Client: The target is the UPF0235 protein SLG_03290 from Alphaproteobacteria: MPVRRDGADLMLAVRLTPRAARERIGSTFADAHGQRWLQVSVTAPPDKGRANAALIALLARRLRLPQSSILLETGDTNRLKRLRLTGADPGAEESLRDIAGQERSTA

The starting design is an 85-residue minibinder: SEKEFKEAKEDLEILEFGIKKFIKEHGDEKAKKLLKKVEKLIELIEKKEIGYSKMMNKYFNAIEEKNDIMPKHEGKEIEKEYKKQ

The predicted pose of the binder on its target:
């Protein structure tokens, strides 16, 4: 699970893919250490923090959180990013866990 | 949902177009290998032979590979060219 509660805050692990044709949030990626990352694409290029800003804006819209409550803690220049969602209410947590926990692969 | 599969397939078709154009212009062997992966993924989606998580993982990996091989080719610009044809 890429989402973890830390007191009043949520911690979110994201794998960010820039320069895509479309913004998407979906599925998780498991790295070699078993850490899971929520996969997100943005249309913005990676340079000058533009992809990071697009990521924050997208998450804020999807979770109905203020952009100022979403802090990039690690991964400023790395596609593997850790975000802190300050004071995220239980509703935002439920929404995020639903997004991150989705498995629809029963064909 | 079926909508998410359809949208991913559309994005992959746009990507396929951009890769084919890049191969025609540059003949890049890594791009040819990526094209085969993208075409196979489109086929699996059309035949409903792939689950959501696996499809999305391959989708994101394909975009990452495109960014590595074709670093100057923005997805939105490829989309614009695709829609003109």
């Amino acid at each position: 699970m890429p989402v973890r509660r830390d007191g009043a805050d949520l911690m979110l692990a994201v794998r960010l893919t820039p320069r895509a044709a479309r913004e998407r949030i979906g599925s998780t990626f498991a790295d070699a250490h078993g850490q899971r990352w929520l996969q997100v694409s943005v249309t913005a290029p990676p340079d000058k923090g533009r992809a990071n800003a697009a990521l924050i804006a997208l998450l804020a819209r999807r979770l109905r959180l203020p952009q100022s409550s979403i802090l990039l803690e690690t991964g400023d220049t790395n596609r593997l990013k850790r975000l802190r969602l300050t004071g995220a209410d239980p509703g935002a947590e439920e929404s995020l866990r639903d997004i991150a926990g989705q498995e629809r692969s029963t064909a | 949902s079926e909508k998410e599969f359809k949208e991913a397939k559309e994005d992959l078709e746009i990507l396929e177009f951009g890769i084919k154009k890049f191969i025609k212009e540059h003949g890049d062997e890594k791009a040819k290998k990526l094209l085969k992966k993208v075409e196979k993924l489109i086929e699996l989606i059309e035949k409903k032979e792939i689950g959501y998580s696996k499809m999305m993982n391959k989708y994101f990996n394909a975009i990452e590979e495109k960014n590595d091989i074709m670093p100057k080719h923005e997805g939105k610009e490829i989309e614009k060219e695709y829609k003109k044809q």

How does it sit?

Consultant: Nothing here is measured; all structures and binding effects are computed predictions. The binder's third helix lies across the target's strands, with Phe60 against target Gln39, Val40 and Ser41, and Glu64 salt-bridged to target Arg79. From the first helix, Glu7 pairs with target Arg24, and Asp11 with target Arg22 and Arg24. Several later residues gather around the target loop carrying Arg19.

Client: What verdict would you give Gly75Trp in the binder?

Consultant: Favourable; predicted binding goes up. Gly75, in the fourth helix, offers only a backbone hydrogen bond to target Arg19. Tryptophan also bonds to that residue's backbone and covers target Ala20 and Ala21. Burying these small nonpolar side chains probably explains the gain, though contacts elsewhere shift too. This becomes the working design.

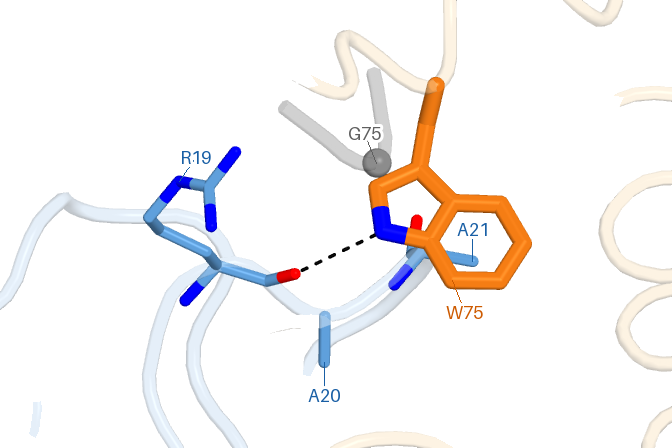
Gly75Trp beside target Arg19, Ala20 and Ala21, with the old side chain gray, the new one orange and target residues blue. Throughout, dashed lines are the polar contacts of just the one model drawn; the text goes by what most predictions agree on, which may be fewer bonds.

Client: If we introduce Glu2Asp, should we expect the binder to improve?

Consultant: No, expect no meaningful change. Neither acid makes lasting contact with the target from this end of the first helix, so Glu2 stays.

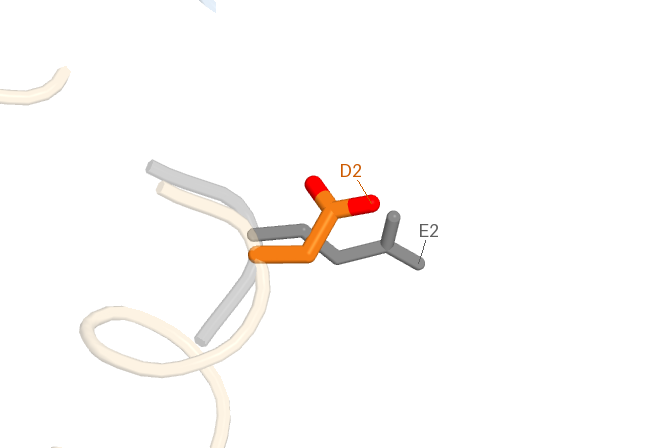
Glu2Asp, with no target residue near enough to draw.

Client: Do Glu4Leu and Tyr59Ile impair binding?

Consultant: Yes, predicted binding is impaired. Tyr59 rests against target Arg24 and Glu4 grazes it, whereas neither replacement engages the target. Binder Glu7 also loses its salt bridge to that arginine. Aliphatic groups may suit it less than a ring and an acid, but the two effects cannot be separated. Both changes are dropped.

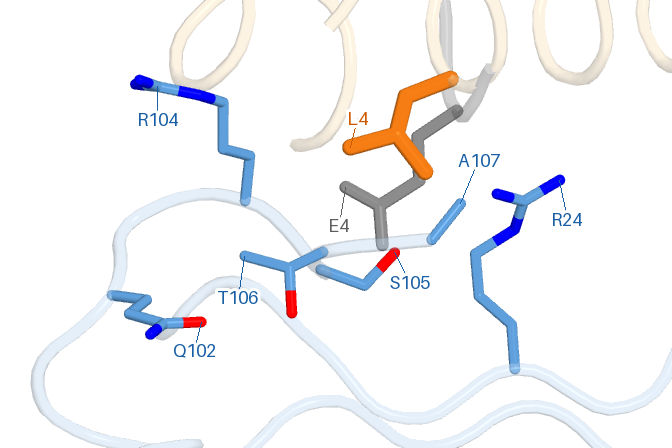
Glu4Leu with target Arg24, Gln102 and Arg104 to Ala107.

Client: What is your verdict on Asn57Thr, His73Phe and Ile78Thr?

Consultant: Favourable; modelled binding rises. In the third helix, Asn57 hydrogen-bonds to target Ser27 and Gln39. Threonine keeps the latter bond and leans against target Phe29, plausibly helped by its methyl group. Binder loop position 73 loses a backbone bond to target Arg19, and position 78 stays clear of the target. Thr57 looks the likeliest contributor, but no design isolates it. All three join the working design.

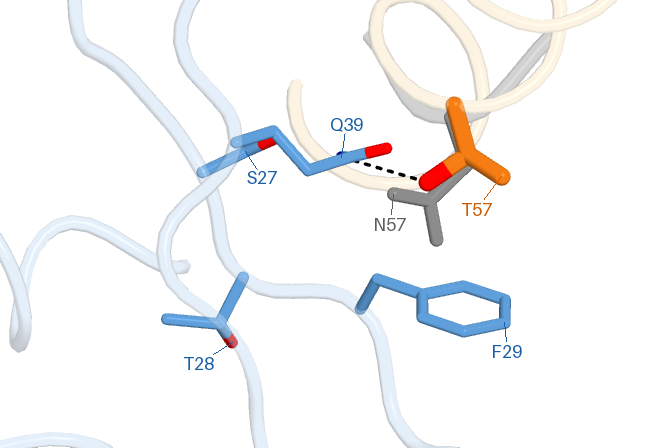
Asn57Thr with target Ser27, Thr28, Phe29 and Gln39.

Client: Should we expect improvement from His26Asn, Glu64Gln and Lys66Phe?

Consultant: No, expect a large decline. In the working design, Glu64 forms salt bridges with target Arg15 and Arg79. Glutamine preserves its hydrogen bond to target Thr17 but lacks the charge. Phe66 gives up the lysine's bond to the backbone of target Arg19, while binder position 26 lies outside the interface. The lost salt bridges are a likely cause, and nothing is kept.

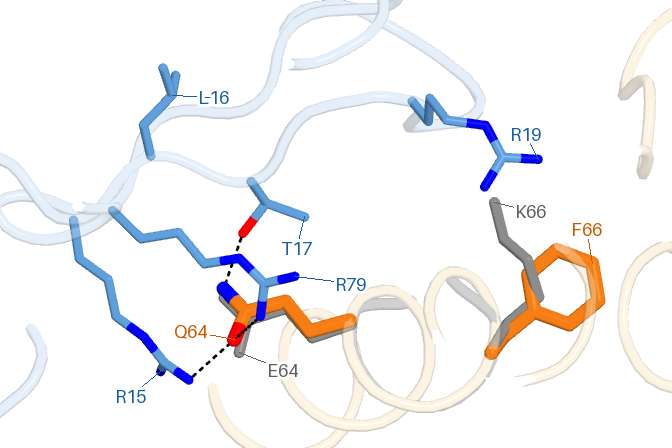
Glu64Gln and Lys66Phe with target Arg15, Thr17, Arg19 and Arg79.

Client: Does Ser53Asp impair binding?

Consultant: No; predicted binding is left intact. Ser53, in the third helix, only brushes target Ser27, Thr28 and Glu103, and aspartate is similarly loose near target Ser27 and Arg104. The working design stands.

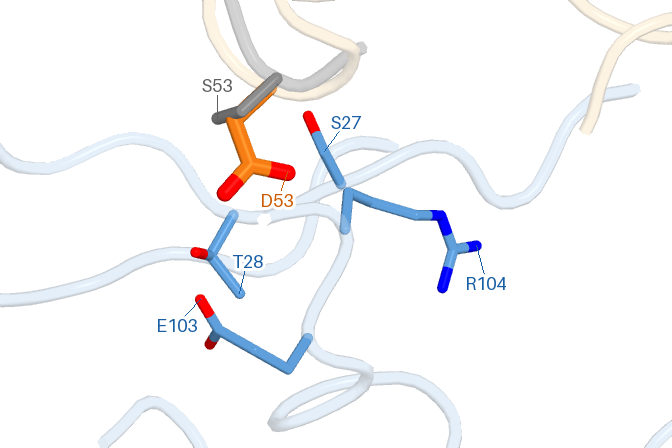
Ser53Asp with target Ser27, Thr28, Glu103 and Arg104.

Client: How would you judge Ile42Leu together with Ser53Asp?

Consultant: Neutral; computed binding is flat. Position 42, in the second helix, is off the interface with either side chain. Asp53 skims the same target residues as serine, plus target Arg36, without a firm bond. Neither change is adopted.

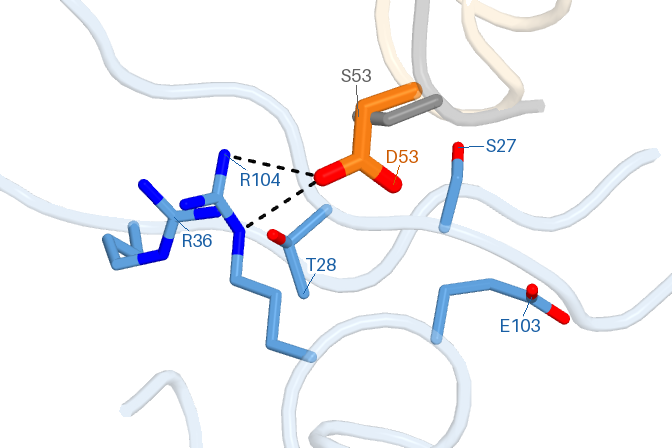
Ser53Asp with target Ser27, Thr28, Arg36, Glu103 and Arg104.

Client: If we introduce Phe5Tyr and Met56Phe, should the binder improve?

Consultant: No, expect little difference. Phe56 settles against target Arg24, which methionine only grazes, and Tyr5 just reaches target Thr106. Binder Glu4 gains a salt bridge to target Arg104. However, Tyr59 lets go of target Arg24, and Glu64 stops resting on target Thr17, so gains and losses may cancel. The working design is unchanged.

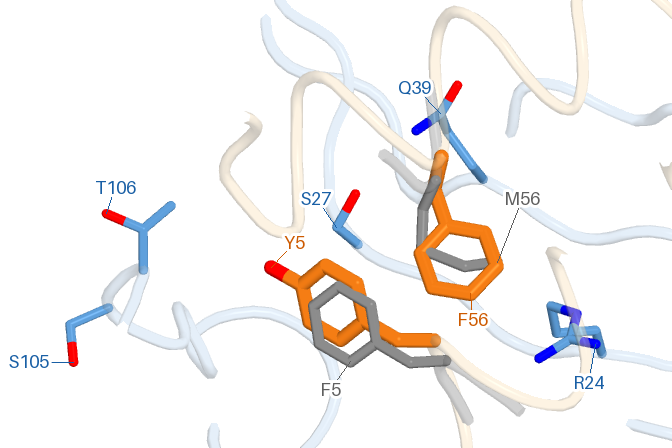
Met56Phe and Phe5Tyr with target Arg24, Ser27, Gln39, Ser105 and Thr106.

Client: Do Tyr52Thr, Glu64Gln and Lys66Tyr impair binding?

Consultant: Yes, binding is predicted to weaken. Gln64 hydrogen-bonds to target Leu16, Thr17 and Arg79, but the salt bridges are gone. Position 52 trades target Ser27 for Thr106, and binder Thr57 and Tyr59 lose hydrogen bonds. Tyr66 keeps the bond to the backbone of target Arg19 and lies against that residue, which may soften the loss. None carries forward.

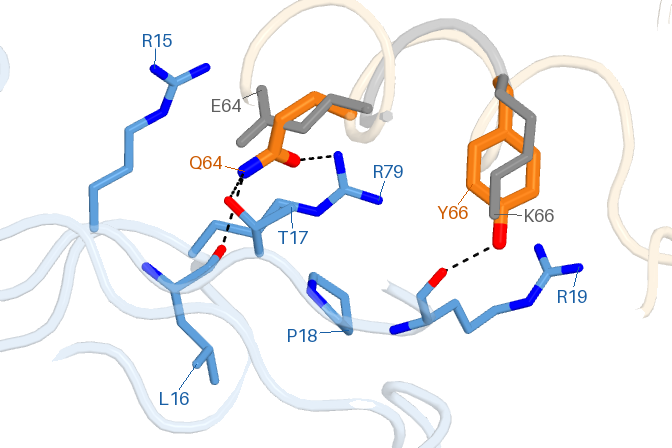
Glu64Gln and Lys66Tyr with target Arg15 to Arg19 and Arg79.

Client: What verdict would you give Glu64Ala?

Consultant: Unfavourable; predicted binding falls sharply. This design cannot be placed reliably on the target, so its contacts are unknown. Alanine's methyl group can replace neither the salt bridges to target Arg15 and Arg79 nor the hydrogen bond to target Thr17, suggesting that Glu64 is an anchor. It stays.

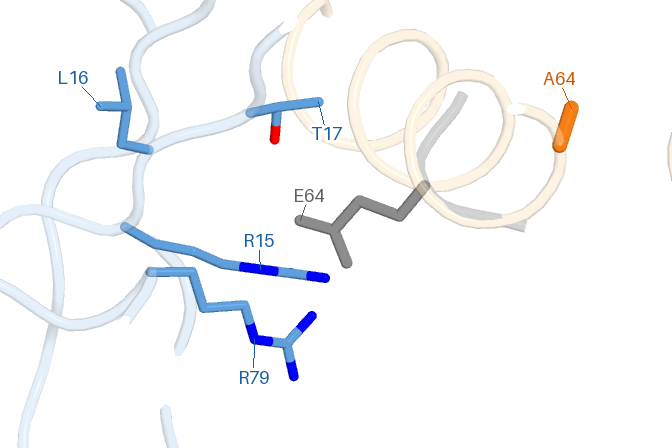
Glu64Ala laid onto the earlier design's pose, with target Arg15, Leu16, Thr17 and Arg79.

Client: Would you expect Asn61Asp to improve the binder?

Consultant: No, expect no meaningful change. A hydrogen bond from the third helix to target Arg15 becomes a salt bridge. Binder Glu64 already pairs with that arginine, so another acid perhaps adds little. Asn61 remains.

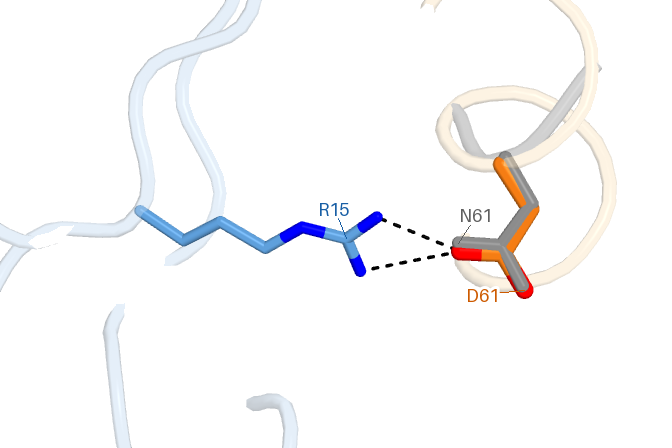
Asn61Asp with target Arg15.

Client: Is binding impaired by Phe22Tyr, Glu64Gln and Lys66Phe?

Consultant: Yes, the predicted loss is large. Binder position 22 has no lasting target contact either way. Gln64 again offers hydrogen bonds in place of salt bridges, and Phe66 loses the link to target Arg19. Both designs sharing these two changes fare badly, which implicates the pair without dividing the blame. All three are discarded.

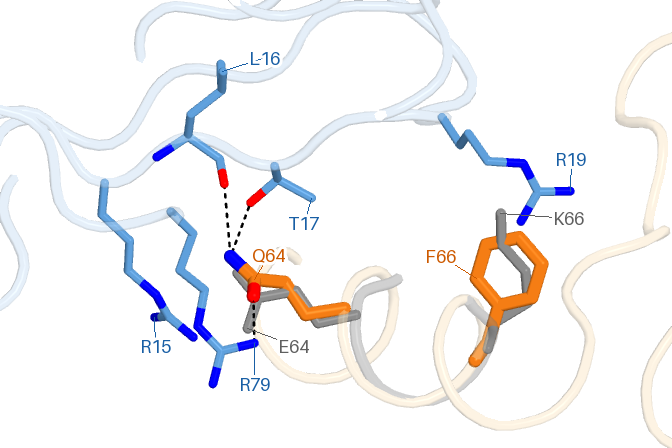
Glu64Gln and Lys66Phe with target Arg15, Leu16, Thr17, Arg19 and Arg79.

Client: And your verdict on Glu64Val?

Consultant: Unfavourable; modelled binding drops steeply. Short, nonpolar valine hardly reaches target Arg15, Thr17 and Arg79, all of which glutamate holds. Binder Tyr52 also slips off target Ser27, and Tyr59 loses its bond to target Arg24. The site seems to need both reach and charge, so Glu64 is retained.

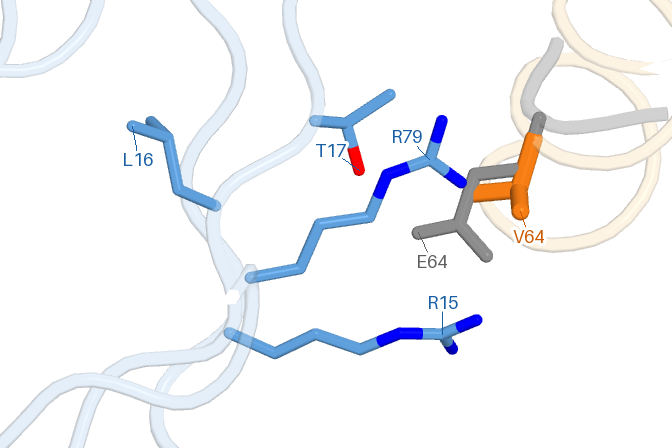
Glu64Val with target Arg15, Leu16, Thr17 and Arg79.

Client: If we combine Phe5Tyr and Ser53Asp, should we expect improvement?

Consultant: No, expect about the same binding. Tyr5, like phenylalanine, stays off the target. Asp53 presses closer than serine to target Glu103, bringing like charges together. Tyr59 loses target Arg24, and Glu64 its packing against target Thr17. The contacts do not explain why this costs so little. Neither change is taken up.

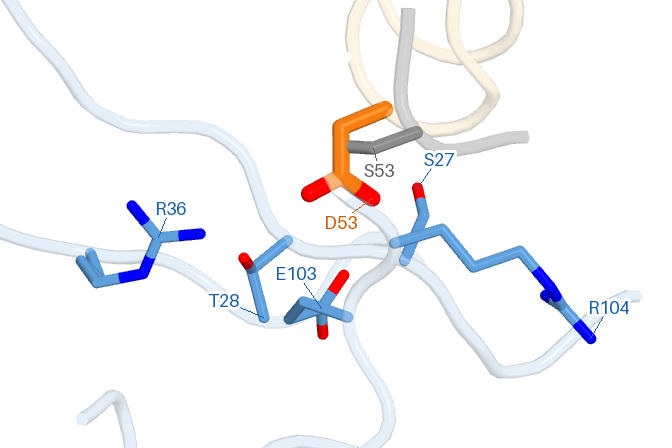
Ser53Asp with target Ser27, Thr28, Arg36, Glu103 and Arg104.

Client: Does Phe5Tyr alone impair binding?

Consultant: No; computed binding is left intact. Tyrosine adds only a glancing contact with target Ser105, probably too slight to matter. Phe5 stays.

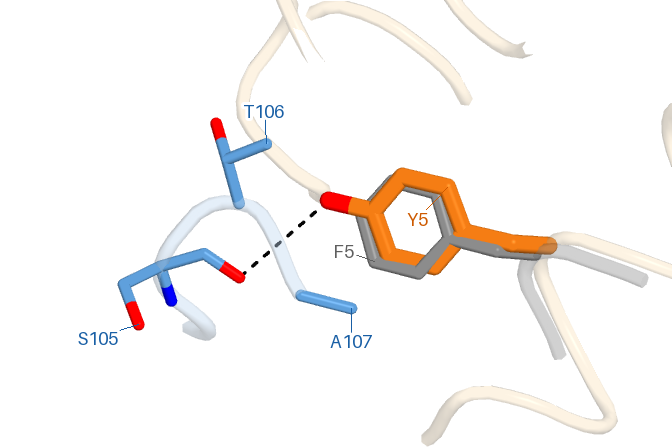
Phe5Tyr with target Ser105, Thr106 and Ala107.

Client: What verdict would you give Ser53Asp with Met56Phe?

Consultant: Favourable; predicted binding goes up. Two marginal positions become engaged. Asp53 nestles against target Ser27 and Thr28, hydrogen-bonds to the latter's backbone and side chain, and forms a salt bridge with target Arg36. Phe56 lies on target Arg24 and Ser27. That Arg24 exchanges binder Glu7 and Asp11 for Glu4 and Tyr52.

Ser53Asp is neutral alone, as is Met56Phe alongside Phe5Tyr, so the two appear to cooperate. They sit about a helical turn apart, and the ring may steady a pose in which the acid finds its partners. Both are kept.

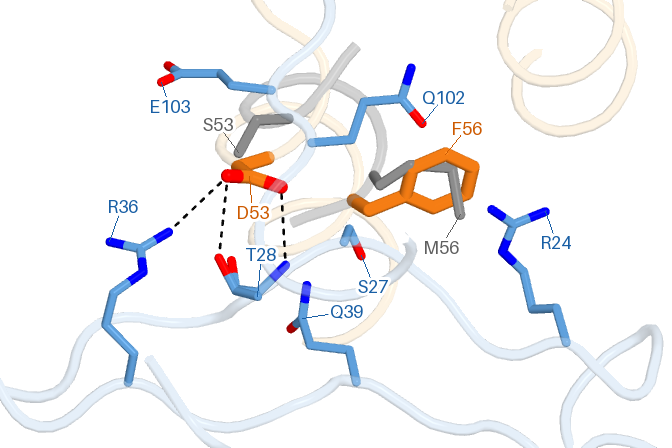
Ser53Asp and Met56Phe with target residues including Arg24, Ser27, Thr28 and Arg36.

Client: Which design is best overall?

Consultant: The one carrying Ser53Asp, Met56Phe, Asn57Thr, His73Phe, Gly75Trp and Ile78Thr. It is predicted to bind far better than the start, with a confidently modelled interface.

Its sequence is: SEKEFKEAKEDLEILEFGIKKFIKEHGDEKAKKLLKKVEKLIELIEKKEIGYDKMFTKYFNAIEEKNDIMPKFEWKETEKEYKKQ

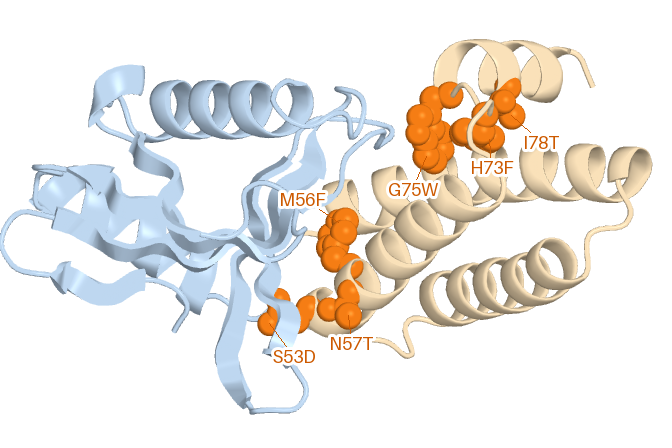
The whole final complex, with the target pale blue, the binder pale orange and side chains that differ from the start as orange spheres.

Client: So what does this target want from a binder?

Consultant: The predictions favour well-placed acids and rings against an arginine-rich face, mostly from the third helix. The clearest preference is glutamate at 64, bridging target Arg15 and Arg79. Tryptophan at 75 covers target Ala20 and Ala21, while aspartate at 53 and phenylalanine at 56 work together around target Arg24, Ser27, Thr28 and Arg36. Binder Thr57, Phe60 and Ile63 supply further packing, Asp11 pairs with target Arg22, and Lys66 and Asn67 hydrogen-bond to the target's Arg19 loop.

The predictions argue against uncharged residues at 64 and, less certainly because they come with other changes, against phenylalanine at 66 or aliphatic residues at 4 and 59. An extra salt bridge or a glancing contact is not in itself enough to raise predicted binding.